Biochemist: How does a nanobody cover exposed hydrophobic side chains on a helix while satisfying the acidic and basic residues around them? That is the problem at this site on a DUF2188 domain-containing protein from Bacteroidota.

The target is: MGRPSTKPKDLRDGFYIEVRNKNQRTAIKIRRDTKEQLILAIEEYRKNKEVTVLGESKKGKMIEIPGVS

The starting nanobody, numbered sequentially along its chain, is: QWQLVESGGGLVQAGGSLRLSCTASGFTISKQPIGWYRQTAGNEREWVAFILSDGFIAYADSVKGRFTISRDNAKNTVYLQMNSLKPEDTAVYYCAAYIRNRNGPSWGQGTPVTVSS

Predicted structure:
């Protein structure tokens, strides 16, 4: 008997980047509701931080964001 | 003091192409995040494409593979090449500049695009 399928709860749906100060080992995860908002966040954080695009969390899965690399 | 002017809109058959232009005056378009948006009556403005200050480019899912954004710094102009147009692309197209020290985008007046079936 298989277990009922449920949506994962550990990642909210949304668009994610990591940002890191140049002098620090750790990064902070930043979430935005839309791809547009994430792109604007990339522009703002890149002014003085390292930015890595993580992807889109969708129904508990992190997937590649189309049209963003 | 500053101004964005869109041009190149018009009526085109489905499957056709148009190139939109967004020319800035009063500021330098290079090193500014520039976006294209579109709006139909009764709906919120929809993001289409960005070109960021460092040249990073992104597209909305609905236009990826059909639309290309580019920037010509010598002409102080950003372009949106629209290929394989569909009736769903019918809208007024706006360019937006995210100018330093301003909250939110600064908009042009828009250029209407109609794609007939």
């Amino acid at each position: 008997m298989g277990r009922p399928s449920t949506k994962p709860k550990d990642l909210r749906d949304g668009f994610y980047i990591e940002v890191r100060n140049k002098n620090q080992r750790t990064a902070i995860k930043i979430r935005r509701d839309t791809k547009e908002q994430l792109i604007l966040a990339i522009e703002e954080y890149r002014k003085n931080k390292e930015v890595t695009v993580l992807g889109e969390s969708k129904k508990g899965k992190m997937i590649e964001i189309p049209g963003v690399s | 003091q500053w101004q964005l002017v869109e041009s190149g809109g018009g009526l085109v058959q489905a499957g056709g192409s148009l190139r939109l232009s967004c020319t800035a005056s009063g500021f330098t378009i290079s090193k500014q995040p520039i976006g294209w948006y579109r709006q139909t009556a009764g709906n919120e403005r929809e993001w289409v494409a960005f070109i960021l200050s460092d040249g990073f480019i992104a597209y909305a899912d609905s236009v990826k593979g059909r639309f290309t954004i580019s920037r010509d710094n010598a002409k102080n102009t950003v372009y949106l090449q629209m290929n394989s147009l569909k009736p769903e692309d019918t809208a007024v197209y706006y360019c937006a500049a995210y100018i330093r020290n301003r909250n939110g985008p600064s908009w042009g007046q828009g250029t209407p695009v109609t794609v007939s079936s």

Structural biologist: Every structure and outcome here is computed, with no experimental confirmation. The binder's CDR2 covers target I39, L40 and I42, amid the charges of K35, E36, E43, R46 and K47, and reaches toward the target's tail, P66 to S69.

Biochemist: The first round changes the binder's CDR2: L to Y at position 52, A to W at 58 and Y to M at 59. What happens?

Structural biologist: It ranks far lower, with no reliable pose. Binder L52 and A58 both lie against target I39, so larger rings may not fit, but no single mutation can be blamed. The start remains the template, our running best.

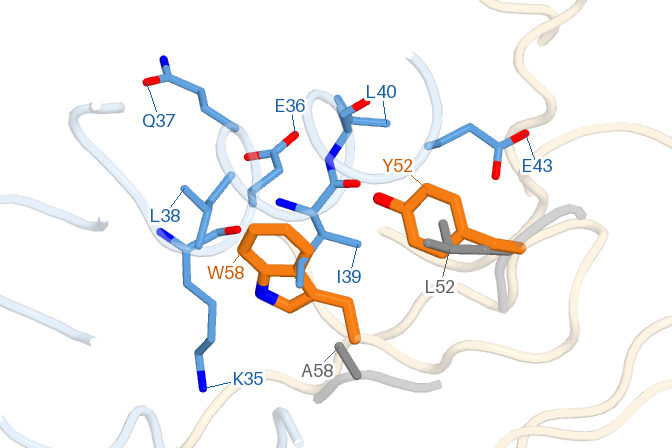
A to W at 58 and L to Y at 52, overlaid on the earlier pose near target I39 and E43, with old side chains gray, new ones orange and target residues blue. Each close-up shows one of several predicted models, with close polar atoms joined by dashes; the text goes by what most predictions agree on, which may be fewer bonds.

Biochemist: And F to W at position 56, also in CDR2?

Structural biologist: The modelled interaction gets weaker. F56 touches target R46, V68 and S69, whereas tryptophan meets I42 instead, and binder S53 loses its backbone hydrogen bond to target E43. The bigger ring may unsettle the loop.

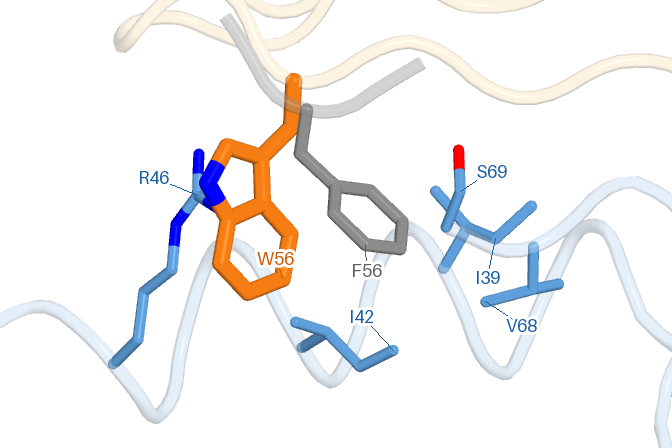
F to W at 56, with target I39, I42, R46, V68 and S69.

Biochemist: What about P to A at position 33, in CDR1?

Structural biologist: That is a predicted gain, and it becomes the template. Both residues rest against target E43, so the contacts don't explain it. Removing proline frees a backbone NH and may let the loop settle better.

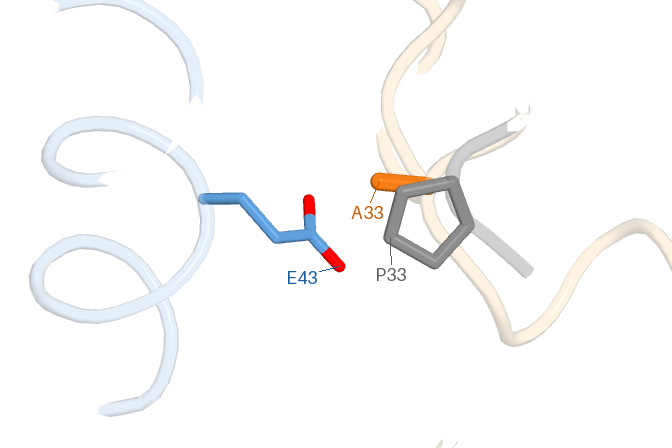
P to A at 33, beside target E43.

Biochemist: I to R at position 57, in CDR2?

Structural biologist: It is predicted to be neutral and isn't kept. Isoleucine grazes the target's tail, while arginine forms a backbone-to-backbone hydrogen bond with S69 there, which makes no use of its charge.

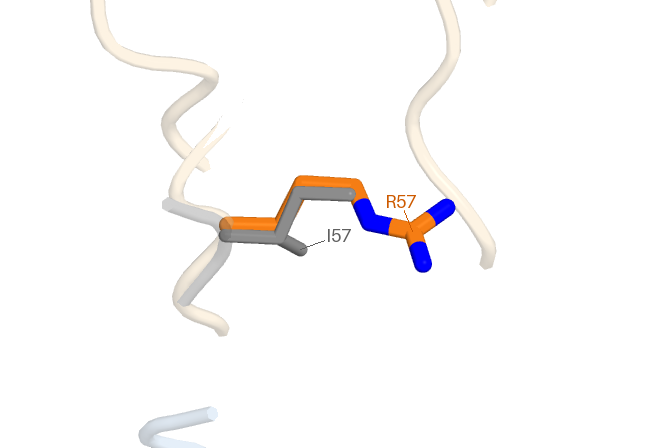
I to R at 57, with no target residue near enough to draw.

Biochemist: In CDR3, R to S at position 100?

Structural biologist: The ranking hardly moves, so the template stays. Arginine only brushes target K47, and serine hydrogen bonds to it, perhaps offering little that water doesn't.

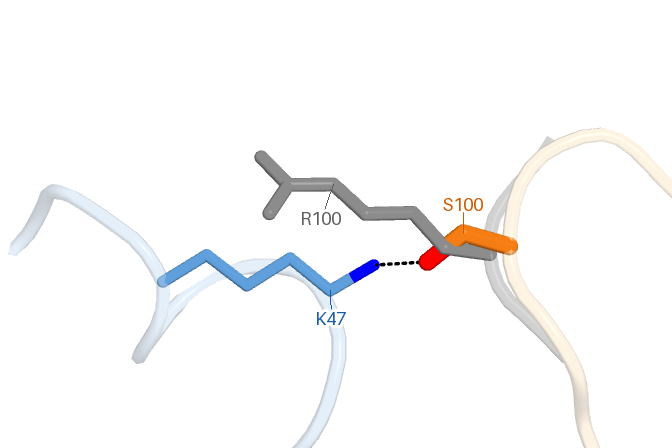
R to S at 100, beside target K47.

Biochemist: Suppose we combine D to E at position 54, Y to F at 59 and Y to L at 98.

Structural biologist: A large predicted loss follows, without a dependable pose. In the template, D54 forms a salt bridge with target R46, Y59 makes backbone hydrogen bonds to target K35 and G67, and Y98 in CDR3 covers target L40. This round can't separate their contributions.

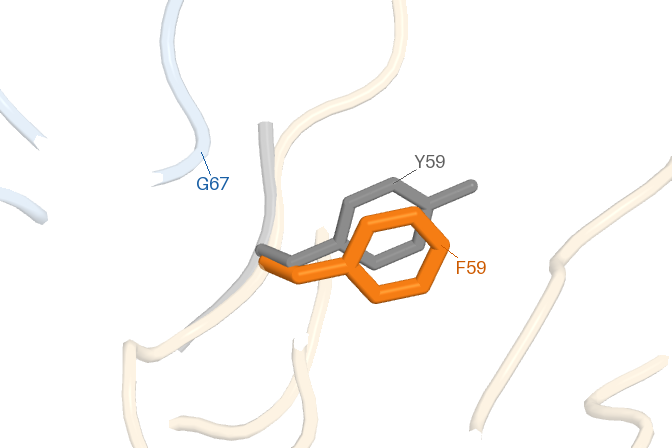
Y to F at 59, beside target G67.

Biochemist: How does F to K at position 50, in CDR2, fare?

Structural biologist: It is predicted to be strongly deleterious, and no convincing pose emerges. F50 lies across target E36, I39 and L40. Lysine might seem to suit the glutamate, but probably puts a charge against the two hydrophobic residues.

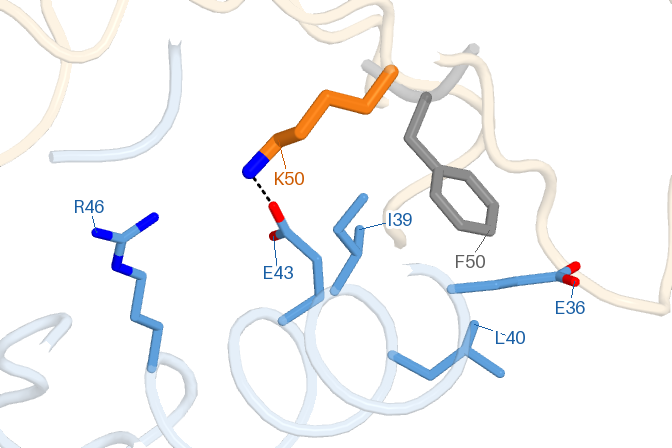
F to K at 50, with target E36, I39, L40, E43 and R46.

Biochemist: And F to V at position 50?

Structural biologist: That ranks far below the template. Valine reaches only target I39, and the binder also loses F56's contact with target I42 and Y59's bond to target G67. Though hydrophobic, valine seems too short.

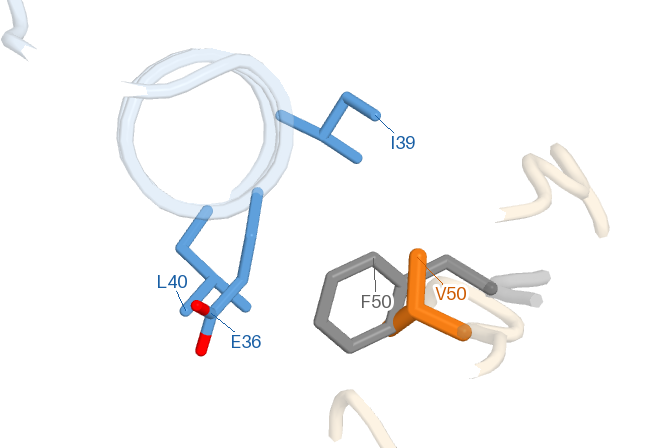
F to V at 50, with target E36, I39 and L40.

Biochemist: What of L to Y at position 52, S to R at 53 and Y to G at 98?

Structural biologist: Together they are predicted to diminish binding sharply, leaving the pose uncertain. The template's L52 nestles among target I39, I42 and E43, and its S53 hydrogen bonds twice to E43. Bulkier residues may crowd that spot, while glycine removes the side chain covering target L40.

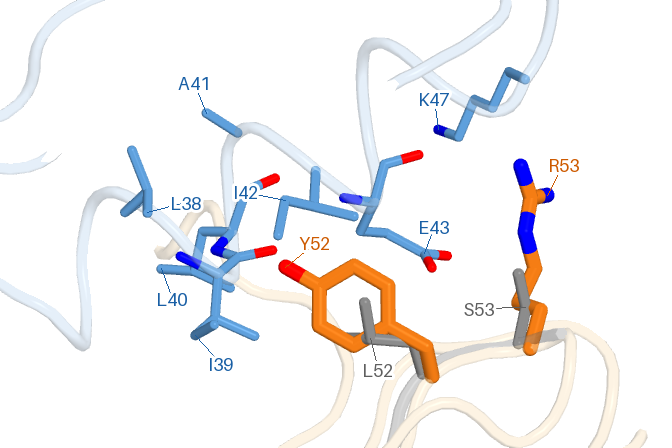
L to Y at 52 and S to R at 53, overlaid on the earlier pose near target I39, I42 and E43.

Biochemist: R to E at position 100?

Structural biologist: The modelled interaction is essentially unchanged, so arginine stays. A glancing contact with target K47 becomes a salt bridge, but the cost of pulling water off both charges may cancel the benefit.

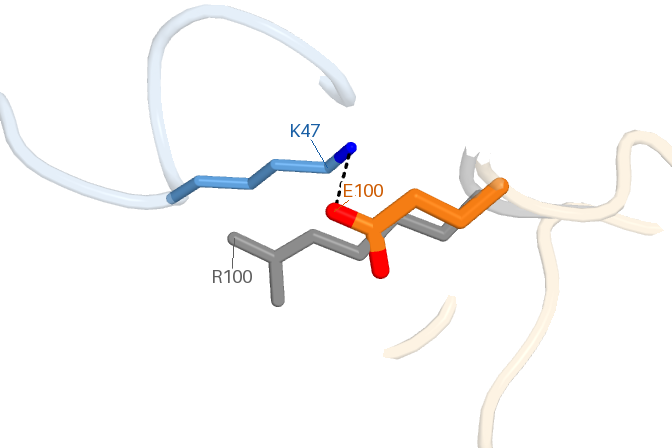
R to E at 100, beside target K47.

Biochemist: F to Y at position 50?

Structural biologist: The predicted loss is large. Tyrosine still touches target E36, I39 and L40, but the pose shifts, suggesting that the added hydroxyl is hard to accommodate.

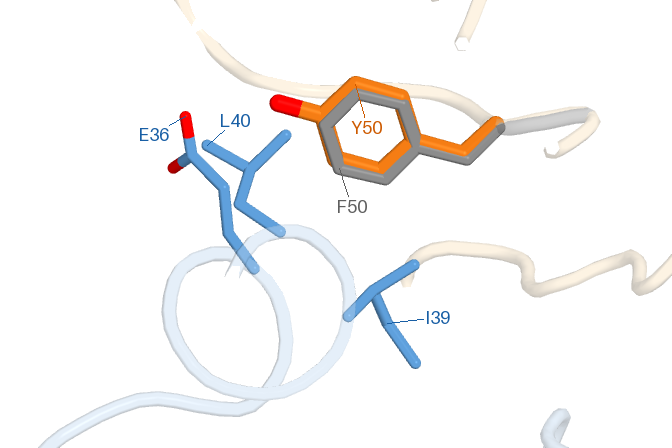
F to Y at 50, with target E36, I39 and L40.

Biochemist: What if F to Y at position 50 comes with L to T at 52 and D to E at 54?

Structural biologist: That ranks much lower, with no trustworthy pose. The tyrosine is already costly alone, and the smaller, polar threonine probably covers target I39 and I42 poorly. The glutamate's share can't be read from this round.

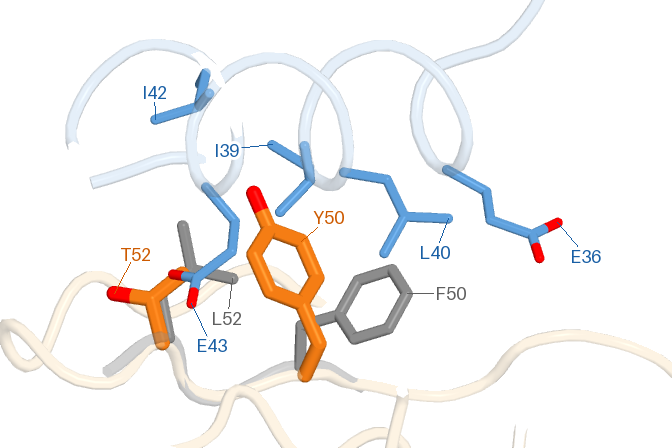
F to Y at 50 and L to T at 52, overlaid on the earlier pose near target E36, I39, L40, I42 and E43.

Biochemist: Then D to E at position 54 alone?

Structural biologist: The modelled interaction gets far weaker. The salt bridge to target R46 survives, but the extra methylene brings the carboxylate close to target E43. Repulsion between the acids is the likely cost.

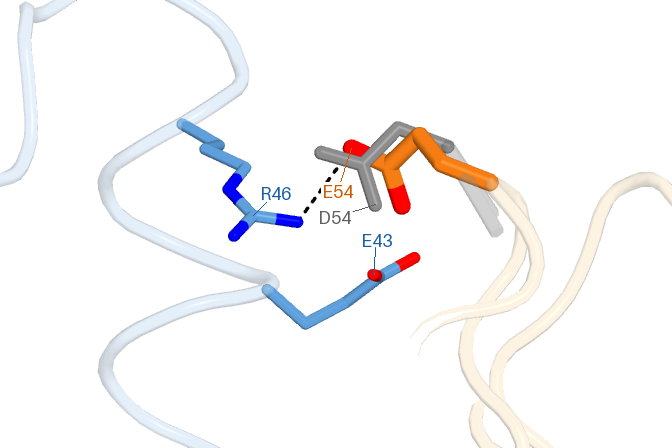
D to E at 54, with target E43 and R46.

Biochemist: How about F to L at position 50, Y to W at 59 and R to W at 100?

Structural biologist: This set is predicted to boost binding and becomes the template. Leucine keeps all three of phenylalanine's contacts. W59 retains the backbone bonds and now lies against target G67, V68 and S69, while W100 leans on target K47. Binder F56 also gains target I39, though binder K64 loses target G67. Broader packing may explain the gain, but no mutation is isolated.

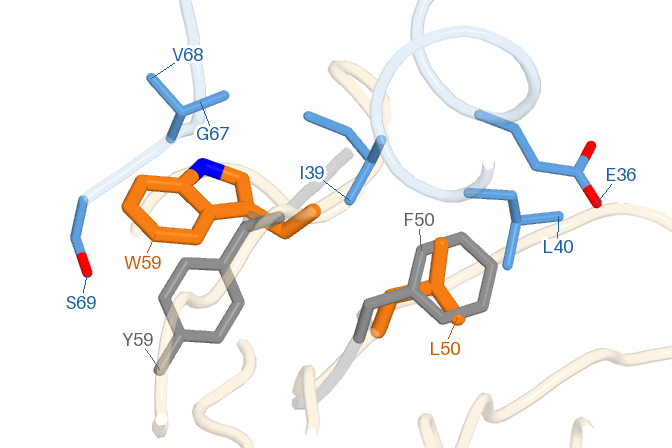
Y to W at 59 and F to L at 50, with target E36, I39, L40, G67, V68 and S69.

Biochemist: And W to Y at position 59, W to R at 100 and N to G at 101?

Structural biologist: It ranks lower, so both tryptophans stay. Y59 keeps only the bond to target K35, binder I57 loses its backbone bond to target S69, and R100 puts a positive charge near target K47. Position 101 makes no steady contact either way. At least one tryptophan probably helps, although glycine could also loosen CDR3.

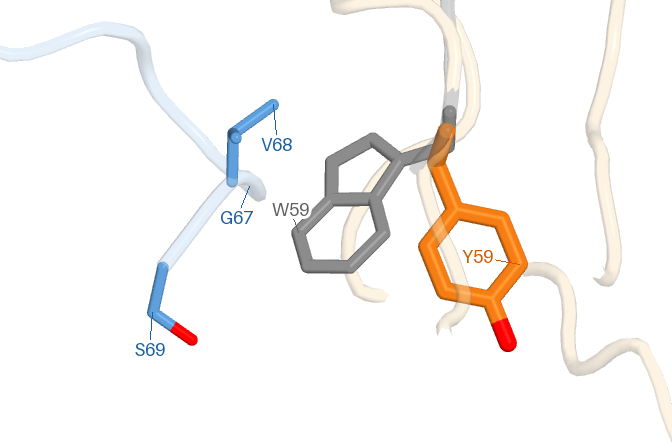
W to Y at 59, with target G67, V68 and S69.

Biochemist: What about Q to N at position 32, F to L at 56 and I to R at 57?

Structural biologist: The combination is predicted to be beneficial and is carried forward. Its own contacts don't say why: as before, 32 in CDR1 skims target E43, 56 touches target I39 and V68, and 57 bonds to the backbone of target S69. Elsewhere, binder A33 gains a backbone hydrogen bond to target E43, binder K64 regains target G67, and W59 releases target V68 and S69. The loops may be seated a little differently.

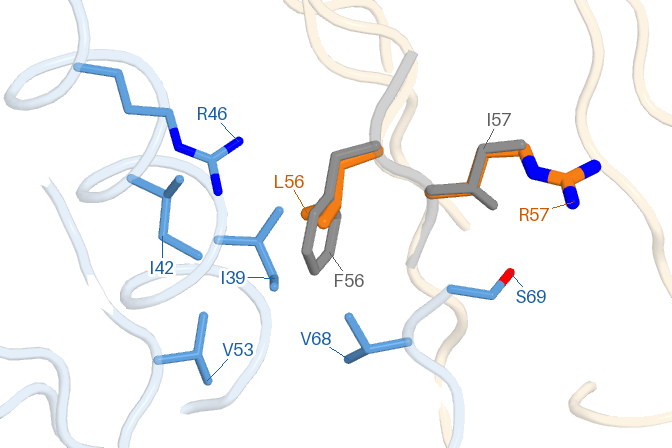
F to L at 56 and I to R at 57, with target I39, I42, R46, V53, V68 and S69.

Biochemist: Which design is best overall?

Structural biologist: That latest template, which ranks far higher than the start and has a confidently predicted interface. It carries N32, A33, L50, L56, R57, W59 and W100.

Its sequence is: QWQLVESGGGLVQAGGSLRLSCTASGFTISKNAIGWYRQTAGNEREWVALILSDGLRAWADSVKGRFTISRDNAKNTVYLQMNSLKPEDTAVYYCAAYIWNRNGPSWGQGTPVTVSS

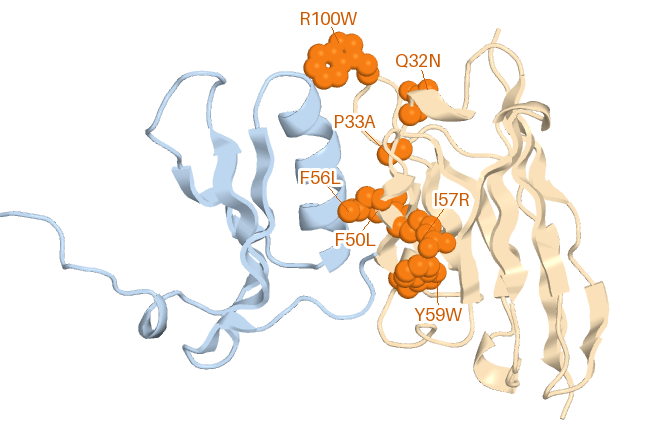
The whole final complex, with the target pale blue, the binder pale orange and side chains that differ from the start as orange spheres.

Biochemist: So what does this target want from a binder?

Structural biologist: The predictions favor a closely fitted hydrophobic center over target I39, L40 and I42: phenylalanine or leucine at binder position 50, supported by L52, A58 and Y98. Around it, they favor short polar residues, S53 for target E43 and D54 for target R46, and alanine over proline at 33. Framework Y37, W47 and D61 meet target K35 and E36, though no round varies them.

At the edges, the favored design holds the target's tail through the backbone of 57 and 59, with leucine at 56 and tryptophans at 59 and 100, all supported only in combination. A new hydrogen bond or salt bridge to target K47 brings no predicted gain alone. The predictions argue against lysine, valine or tyrosine at 50, glutamate at 54 and tryptophan at 56, and, less certainly, against extra bulk at 52, 53 and 58.